# Designing an antibody Fv against an XRE family transcriptional regulator from Desulfobacterales

Target sequence: MARAPENFAETVKEVRQQLGLSQEELAHELGVSFSTINRWENRKTVPFKLARRQFEAFCERMKEQGKLA

Starting Fv, with heavy (H:) and light (L:) chains each numbered sequentially: VH: EVKLQESGGGLVQPGGSMKLSCVASGFTFSEYGMSWVRQSPEKGLEWVAEIRSKSKNYATHYAESVKGKFIISRDDSKSRLYLQMNSLRAEDTGIYYCVLAESIFSGFSYWGQGTSVTVSS VL: DIQLTQSPAFMAASPGEKVTITCSVSSSIIRSFLHWYQQKSETSPKPWIYGSSNLESGVPVRFSGSGSGTSYSLTISSMEAEDAATYYCQQLSGSPYTFGGGTKLEIK

The predicted pose of the binder on its target:
């Protein structure tokens, strides 16, 4: 049971900007390459299910810490 | 296919207690947080409580209006969600829905049919 | 707590008219946490638009959603009789998760 939002690129960018992270810093947090984050934000690629779940888990942790709204 | 079905509603006197149940199927129940949402003509839709998944240690959160009165719980072995409602008042009258959010970025993606709770006034 | 204010509370529209329903949020949230539901008489709310702009499966393309920060909207490009319903916005940014008061939309 999974659903990829059509505005994923915007979501990644908004989350990164709210957290004050560069694309490089977000890539480090997720264990992916800088170019992966860049391609996500520029709509060049859609993440595989595992990568999407890693991003969602990261966002959930940030919400729990009060860092993301 | 995800299915949620509530039961346990009915008529209750002010000050009374009632326990609602929701049976879930079509997904791995233990992996998802669950919520109760209620609806009345006067207040519309109102989120009531959530209980997080096993991996989140079953953490619970409540709307201020029900804190201290209602207890949300779950039994993962039976795929059931519960709401123990105590000290009921007229303003607790409404239709109670069992709901599931598929992910942090979805809304409440699945709703049961609801069970009606009437607290006589 | 995050408060959602919908406007208008009630409206009627003729077939073919453009309809816009707004949802104001008391503090800024990211658009992915703002959702819309459609509800018709004697049924449970149906997921309609998630993440401010993504249509749920089966929702007609005449519906769209937009917005960011504190201001969001649901638009019907051309009203049809079947669109008569109550629409609710909702935030899942933070507990307590809150709903707008609803907009009851009728067909003229």
């Amino acid at each position: 049971m999974a659903r990829a939002p059509e505005n994923f690129a915007e979501t990644v960018k908004e989350v990164r900007q709210q957290l004050g992270l560069s694309q490089e810093e977000l890539a480090h947090e997720l264990g992916v390459s800088f170019s992966t984050i860049n391609r996500w934000e520029n709509r060049k690629t859609v993440p595989f299910k595992l990568a999407r779940r890693q991003f969602e888990a990261f966002c959930e942790r940030m919400k729990e810490q009060g860092k993301l709204a | 296919e995800v299915k949620l079905q509530e039961s346990g509603g009915g008529l209750v006197q002010p000050g009374g207690s009632m326990k609602l149940s929701c049976v879930a199927s079509g997904f791995t129940f233990s992996e998802y947080g669950m919520s109760w949402v209620r609806q009345s003509p006067e207040k519309g839709l109102e989120w009531v409580a959530e209980i997080r998944s096993k991996s989140k240690n079953y953490a619970t959160h409540y709307a201020e209006s029900v804190k201290g009165k209602f207890i949300i719980s779950r039994d993962d072995s039976k795929s059931r969600l519960y709401l123990q409602m105590n000290s009921l008042r007229a303003e607790d009258t409404g239709i109670y829905y069992c709901v599931l959010a598929e992910s942090i970025f979805s809304g409440f993606s699945y709703w049961g049919q609801g069970t009606s709770v009437t607290v006589s006034s | 707590d995050i408060q959602l204010t919908q406007s208008p509370a009630f409206m009627a529209a003729s077939p073919g008219e453009k309809v816009t329903i707004t949802c104001s949020v008391s503090s800024s949230i990211i658009r992915s946490f703002l959702h819309w539901y459609q509800q018709k008489s004697e049924t449970s709310p149906k997921p309609w638009i998630y993440g401010s702009s993504n249509l749920e499966s089966g929702v007609p393309v005449r519906f769209s959603g937009s917005g960011s920060g504190t201001s969001y909207s649901l638009t019907i490009s051309s009203m049809e009789a079947e669109d008569a319903a109550t629409y609710y916005c909702q935030q899942l940014s933070g507990s307590p998760y809150t709903f707008g008061g609803g907009t009851k939309l009728e067909i003229k």

All structures and outcomes here are computed predictions, not laboratory measurements.

## E to D at position L:56

Does this replacement improve or worsen predicted binding? It worsens it. In the starting design, L:E56 in CDR-L2 forms a salt bridge with the target's R3. Aspartate keeps the charge but may lack the reach, though with no reliable pose for this candidate, that remains a guess.

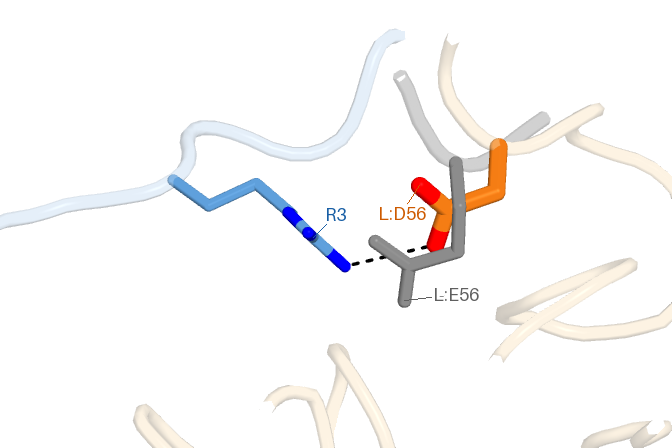
E to D at L:56 near the target's R3, with the old side chain gray, the new one orange and target residues blue. Only one of the repeated predictions is pictured each time, with dashes for its possible hydrogen bonds; the text goes by what most predictions agree on, which may be fewer bonds.

## S to Y at position H:106

Does tyrosine here confer better recognition? No, predicted recognition is far worse. H:S106 in CDR-H3 has no lasting target contact, but it follows H:I104 and H:F105, which pack against the target's helical surface. The candidate cannot be placed confidently, perhaps because a bulky ring disturbs that loop.

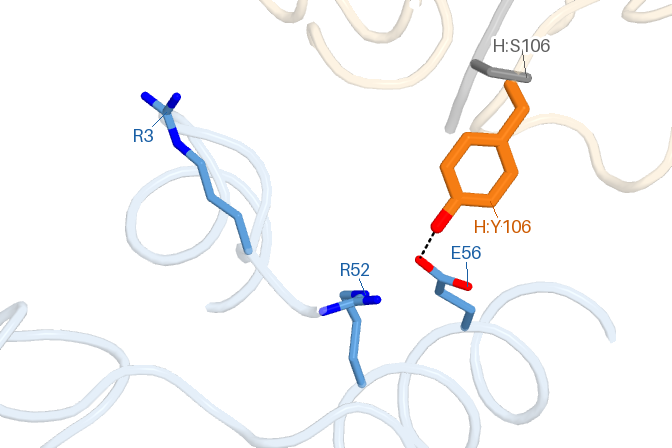
S to Y at H:106, with the target's R3, R52 and E56.

## Y to L at position L:50

What does this replacement do to recognition? In the prediction, it suffers badly. The framework residue L:Y50 rests against the target's R3 and P5, and leucine yields no dependable complex. A flat ring may suit proline and arginine better than a branched side chain does.

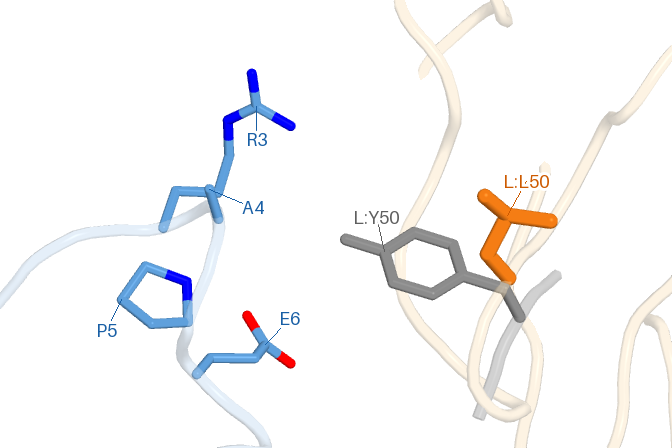
Y to L at L:50, with the target's R3, A4, P5 and E6.

## S to E at position H:106

Does glutamate help or hurt predicted binding? It hurts greatly. Again a serine with no steady contact is replaced, and no convincing pose emerges. Since both an aromatic and an acidic residue fare poorly, the loop may need something small here.

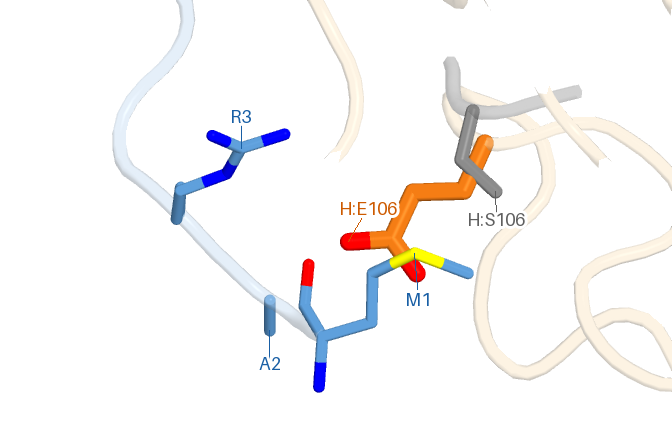
S to E at H:106, with the target's M1, A2 and R3.

## E to F at position L:56

Does phenylalanine improve recognition? No, the computed result is far worse. The ring cannot form glutamate's salt bridge with the target's R3, and the binder's placement becomes uncertain. Charge alone is an incomplete explanation, since aspartate also ranks lower.

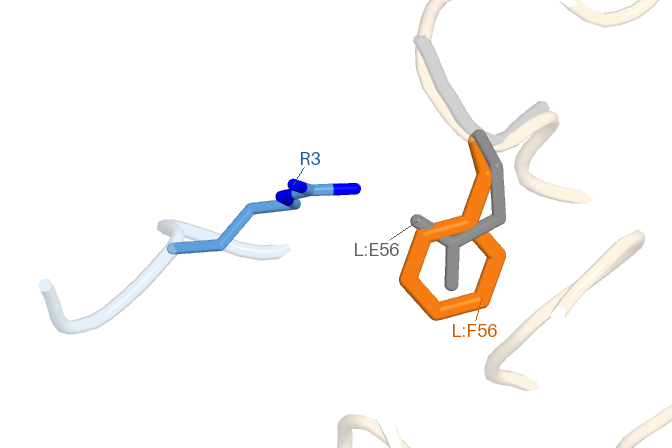
E to F at L:56, beside the target's R3.

## N to R at position L:54

How does arginine affect recognition? It is predicted to suffer severely. L:N54 in CDR-L2 packs against the target's P5 and E6, and hydrogen bonds to the E6 and N7 backbone and the N7 side chain. Arginine gives no trustworthy pose and is probably too long to reproduce the compact amide's bonds.

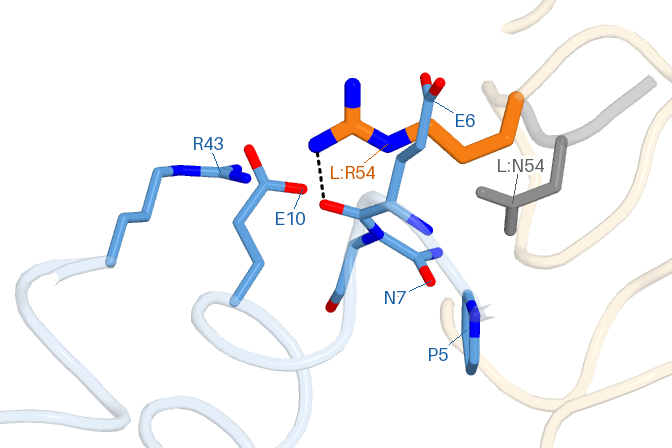
N to R at L:54, with the target's P5, E6, N7, E10 and R43.

## R to S at position L:31

Is predicted binding better or worse with serine? Better. L:R31 in CDR-L1 packs against the target's E14, forms a salt bridge with it and hydrogen bonds to it through the backbone. Serine keeps the backbone bond and offers a hydroxyl hydrogen bond in place of the salt bridge.

Nearby, L:I29 gains contact with the target's A69, while L:G51 loses its bond to N7 and L:N54 its packing on P5. A short polar side chain may let CDR-L1 settle more comfortably. This candidate becomes the current lead.

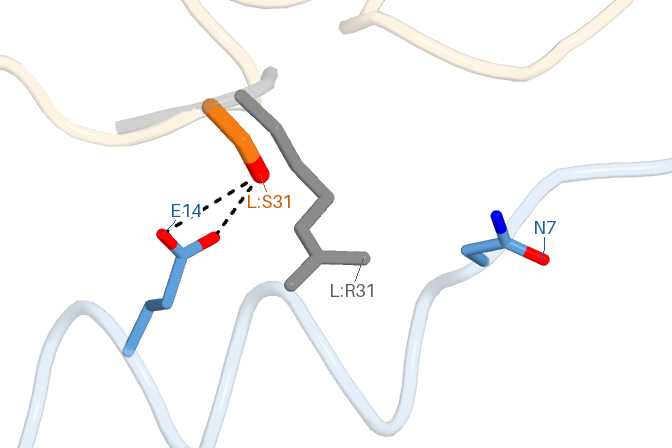
R to S at L:31, with the target's N7 and E14.

## S to G at position L:28 and E to L at position L:56

Does this pair improve recognition? No, predicted recognition is about the same, so neither replacement is kept. Serine and glycine at L:28 in CDR-L1 both just graze the target's A69. L:L56 gives up the R3 salt bridge and finds no steady partner, while H:E102 gains packing and a hydrogen bond at the target's A2, and L:Y50 bonds to the A4 backbone.

Those gains may compensate. The bridge seems dispensable in this setting, which leaves the earlier results at L:56 only partly explained.

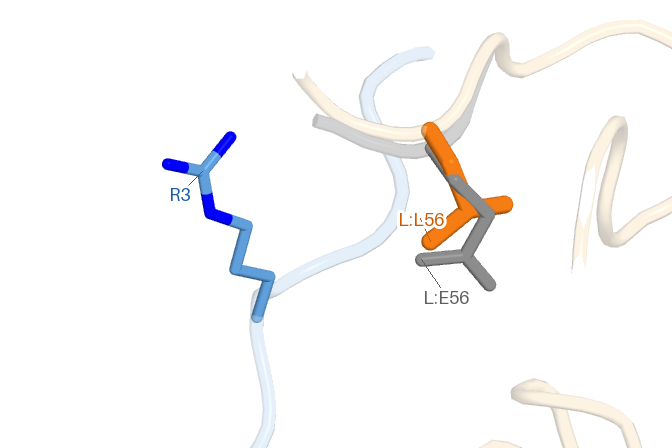
E to L at L:56, beside the target's R3.

## F to L at position H:105 and S to L at position L:28

What happens to recognition with these two leucines? It drops sharply in the prediction. H:F105 packs against the target's T11, F55, E56 and C59, whereas L:S28 only brushes A69. The candidate has no reliable pose. Losing the well-packed ring is the likelier cause, but neither replacement is tested alone.

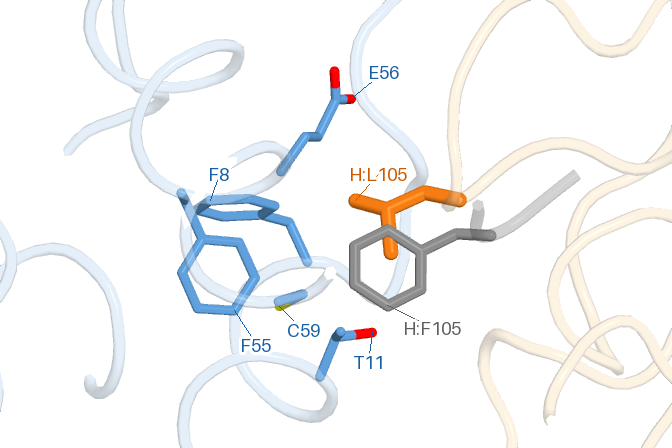
F to L at H:105, with the target's F8, T11, F55, E56 and C59.

## Y to W at position L:50 and S to A at position L:93

Do these replacements improve or worsen predicted binding? They improve it. In the current lead, L:Y50 packs only against the target's R3, and tryptophan's broader ring reaches P5 too. In CDR-L3, L:S93 has a backbone hydrogen bond to the target's K63, while alanine packs against A69 instead.

L:G51 regains its bond to N7 and L:N54 its contact with P5. However, L:N54 loses its E6 packing and N7 backbone bond, and H:L100 leaves the target's M1. Added nonpolar contact may explain the gain, though neither replacement can take sole credit. Both join the current lead.

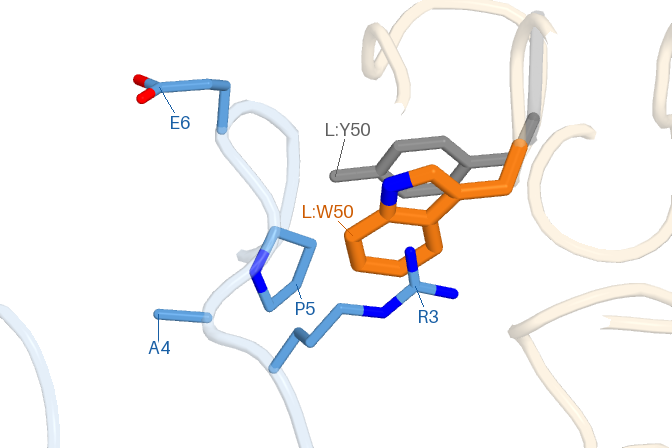
Y to W at L:50, with the target's R3, A4, P5 and E6.

## G to R at position L:94

Does arginine here confer better recognition? Yes, predicted recognition improves. L:G94 in CDR-L3 has no consistent target contact, and arginine only skims A69, so the contacts don't explain the gain. The replacement is carried into the current lead.

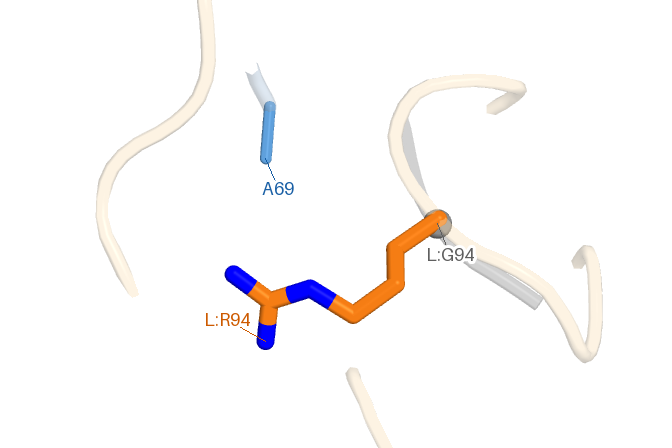
G to R at L:94, near the target's A69.

## L to D at position L:92

What is the effect of aspartate on recognition? It is predicted to suffer. Both residues at this CDR-L3 position hydrogen bond to the target's K63 through their backbone. Elsewhere, H:F27 and H:L100 gain contact with the target's M1 and L:N54 bonds to the N7 backbone, but L:I30 loses its packing on V15 and L:S32 on T11. Leucine may help support CDR-L1 against that helix, so it stays.

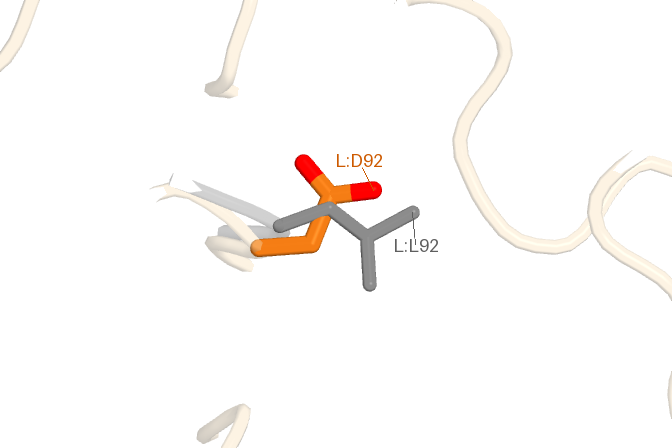
L to D at L:92, with no target residue near enough to be drawn.

## W to Q at position L:50

Does glutamine raise or lower predicted binding? It lowers it. In the current lead, L:W50 lies against the target's M1 and P5, whereas glutamine holds no steady contact. Taken with the leucine result, this suggests that the position needs an aromatic face.

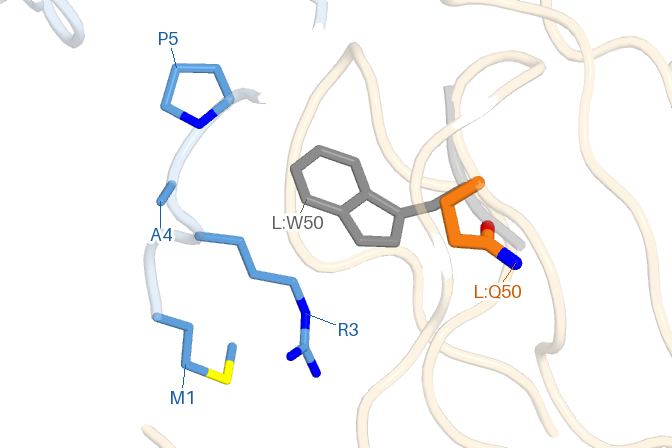
W to Q at L:50, with the target's M1, R3, A4 and P5.

## A to W at position L:93

Does tryptophan improve recognition here? No, the prediction is far worse. L:A93 tucks against the target's A69, and with tryptophan the complex cannot be modelled confidently. A spot that accommodates serine or alanine probably has no room for a double ring.

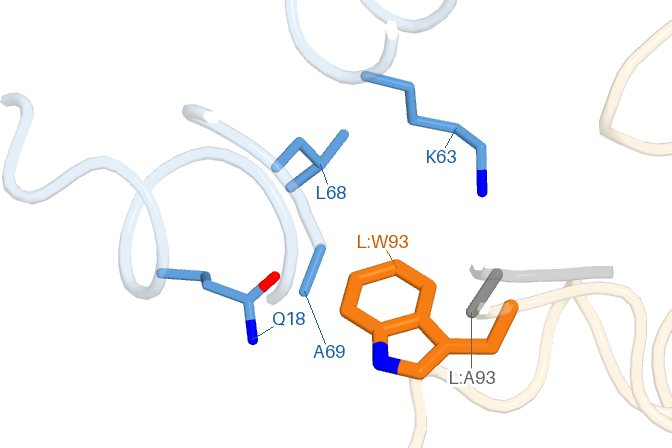
A to W at L:93, with the target's Q18, K63, L68 and A69.

## S to H at position L:53 and Y to L at position L:97

How does this pair affect recognition? Predicted recognition suffers greatly. L:S53 in CDR-L2 hardly meets the target's N7, while histidine packs against it and forms a hydrogen bond. In CDR-L3, L:Y97 lightly touches the target's K63, and leucine has no stable contact. These changes don't account for so large a drop. Tyrosine may support the binder's own loops, but the two effects cannot be separated.

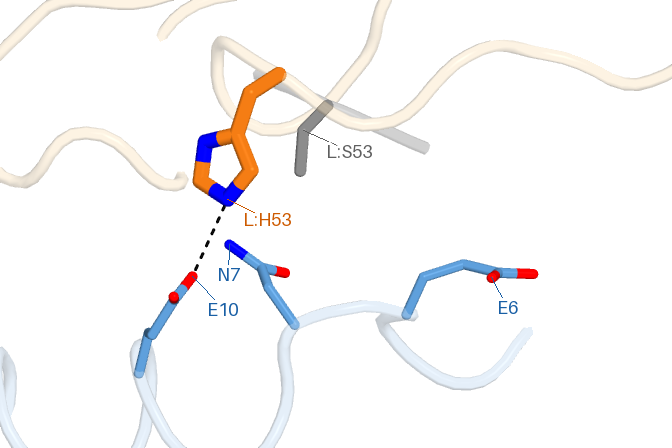
S to H at L:53, with the target's E6, N7 and E10.

## What this target wants from a binder

The best design overall carries R to S at position L:31, Y to W at L:50, S to A at L:93 and G to R at L:94. It is predicted to bind far better than the start, with a confidently modelled interface.

Final sequences: VH: EVKLQESGGGLVQPGGSMKLSCVASGFTFSEYGMSWVRQSPEKGLEWVAEIRSKSKNYATHYAESVKGKFIISRDDSKSRLYLQMNSLRAEDTGIYYCVLAESIFSGFSYWGQGTSVTVSS VL: DIQLTQSPAFMAASPGEKVTITCSVSSSIISSFLHWYQQKSETSPKPWIWGSSNLESGVPVRFSGSGSGTSYSLTISSMEAEDAATYYCQQLARSPYTFGGGTKLEIK

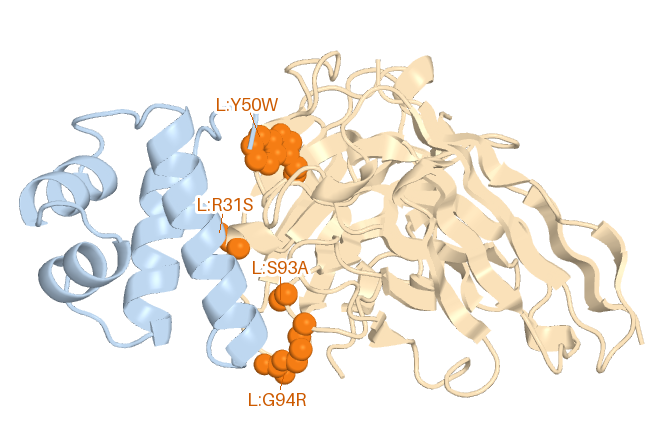
The final complex, with the target pale blue, the binder pale orange and side chains that differ from the start as orange spheres.

The predictions favor hydrophobic side chains at H:I104 and H:F105, which together cover the target's T11, F55, E56, C59, E60 and K63. L:I30 and L:F33 likewise pack around the target's terminal L68 and A69. Positive charges at H:R52 and H:K56 meet the target's E64, and H:R52 also pairs with E60. Of these binder positions, only H:105 is varied, so their roles rest mainly on modelled contacts.

Along the target's N-terminal stretch, the predictions favor an aromatic ring at L:50 against P5, a compact amide at L:54 for E6 and N7, and small hydroxyl side chains at L:31 and L:32 for E14 and T11. In CDR-L3, they favor leucine at L:92, a small residue at L:93 and, for unclear reasons, arginine at L:94.

They disfavor enlarging H:S106, L:N54 or L:A93, removing the ring at L:50, and placing aspartate at L:92 or aspartate or phenylalanine at L:56. A salt bridge is not automatically the best choice either: opposite the target's E14, a simple serine is predicted to serve better than arginine.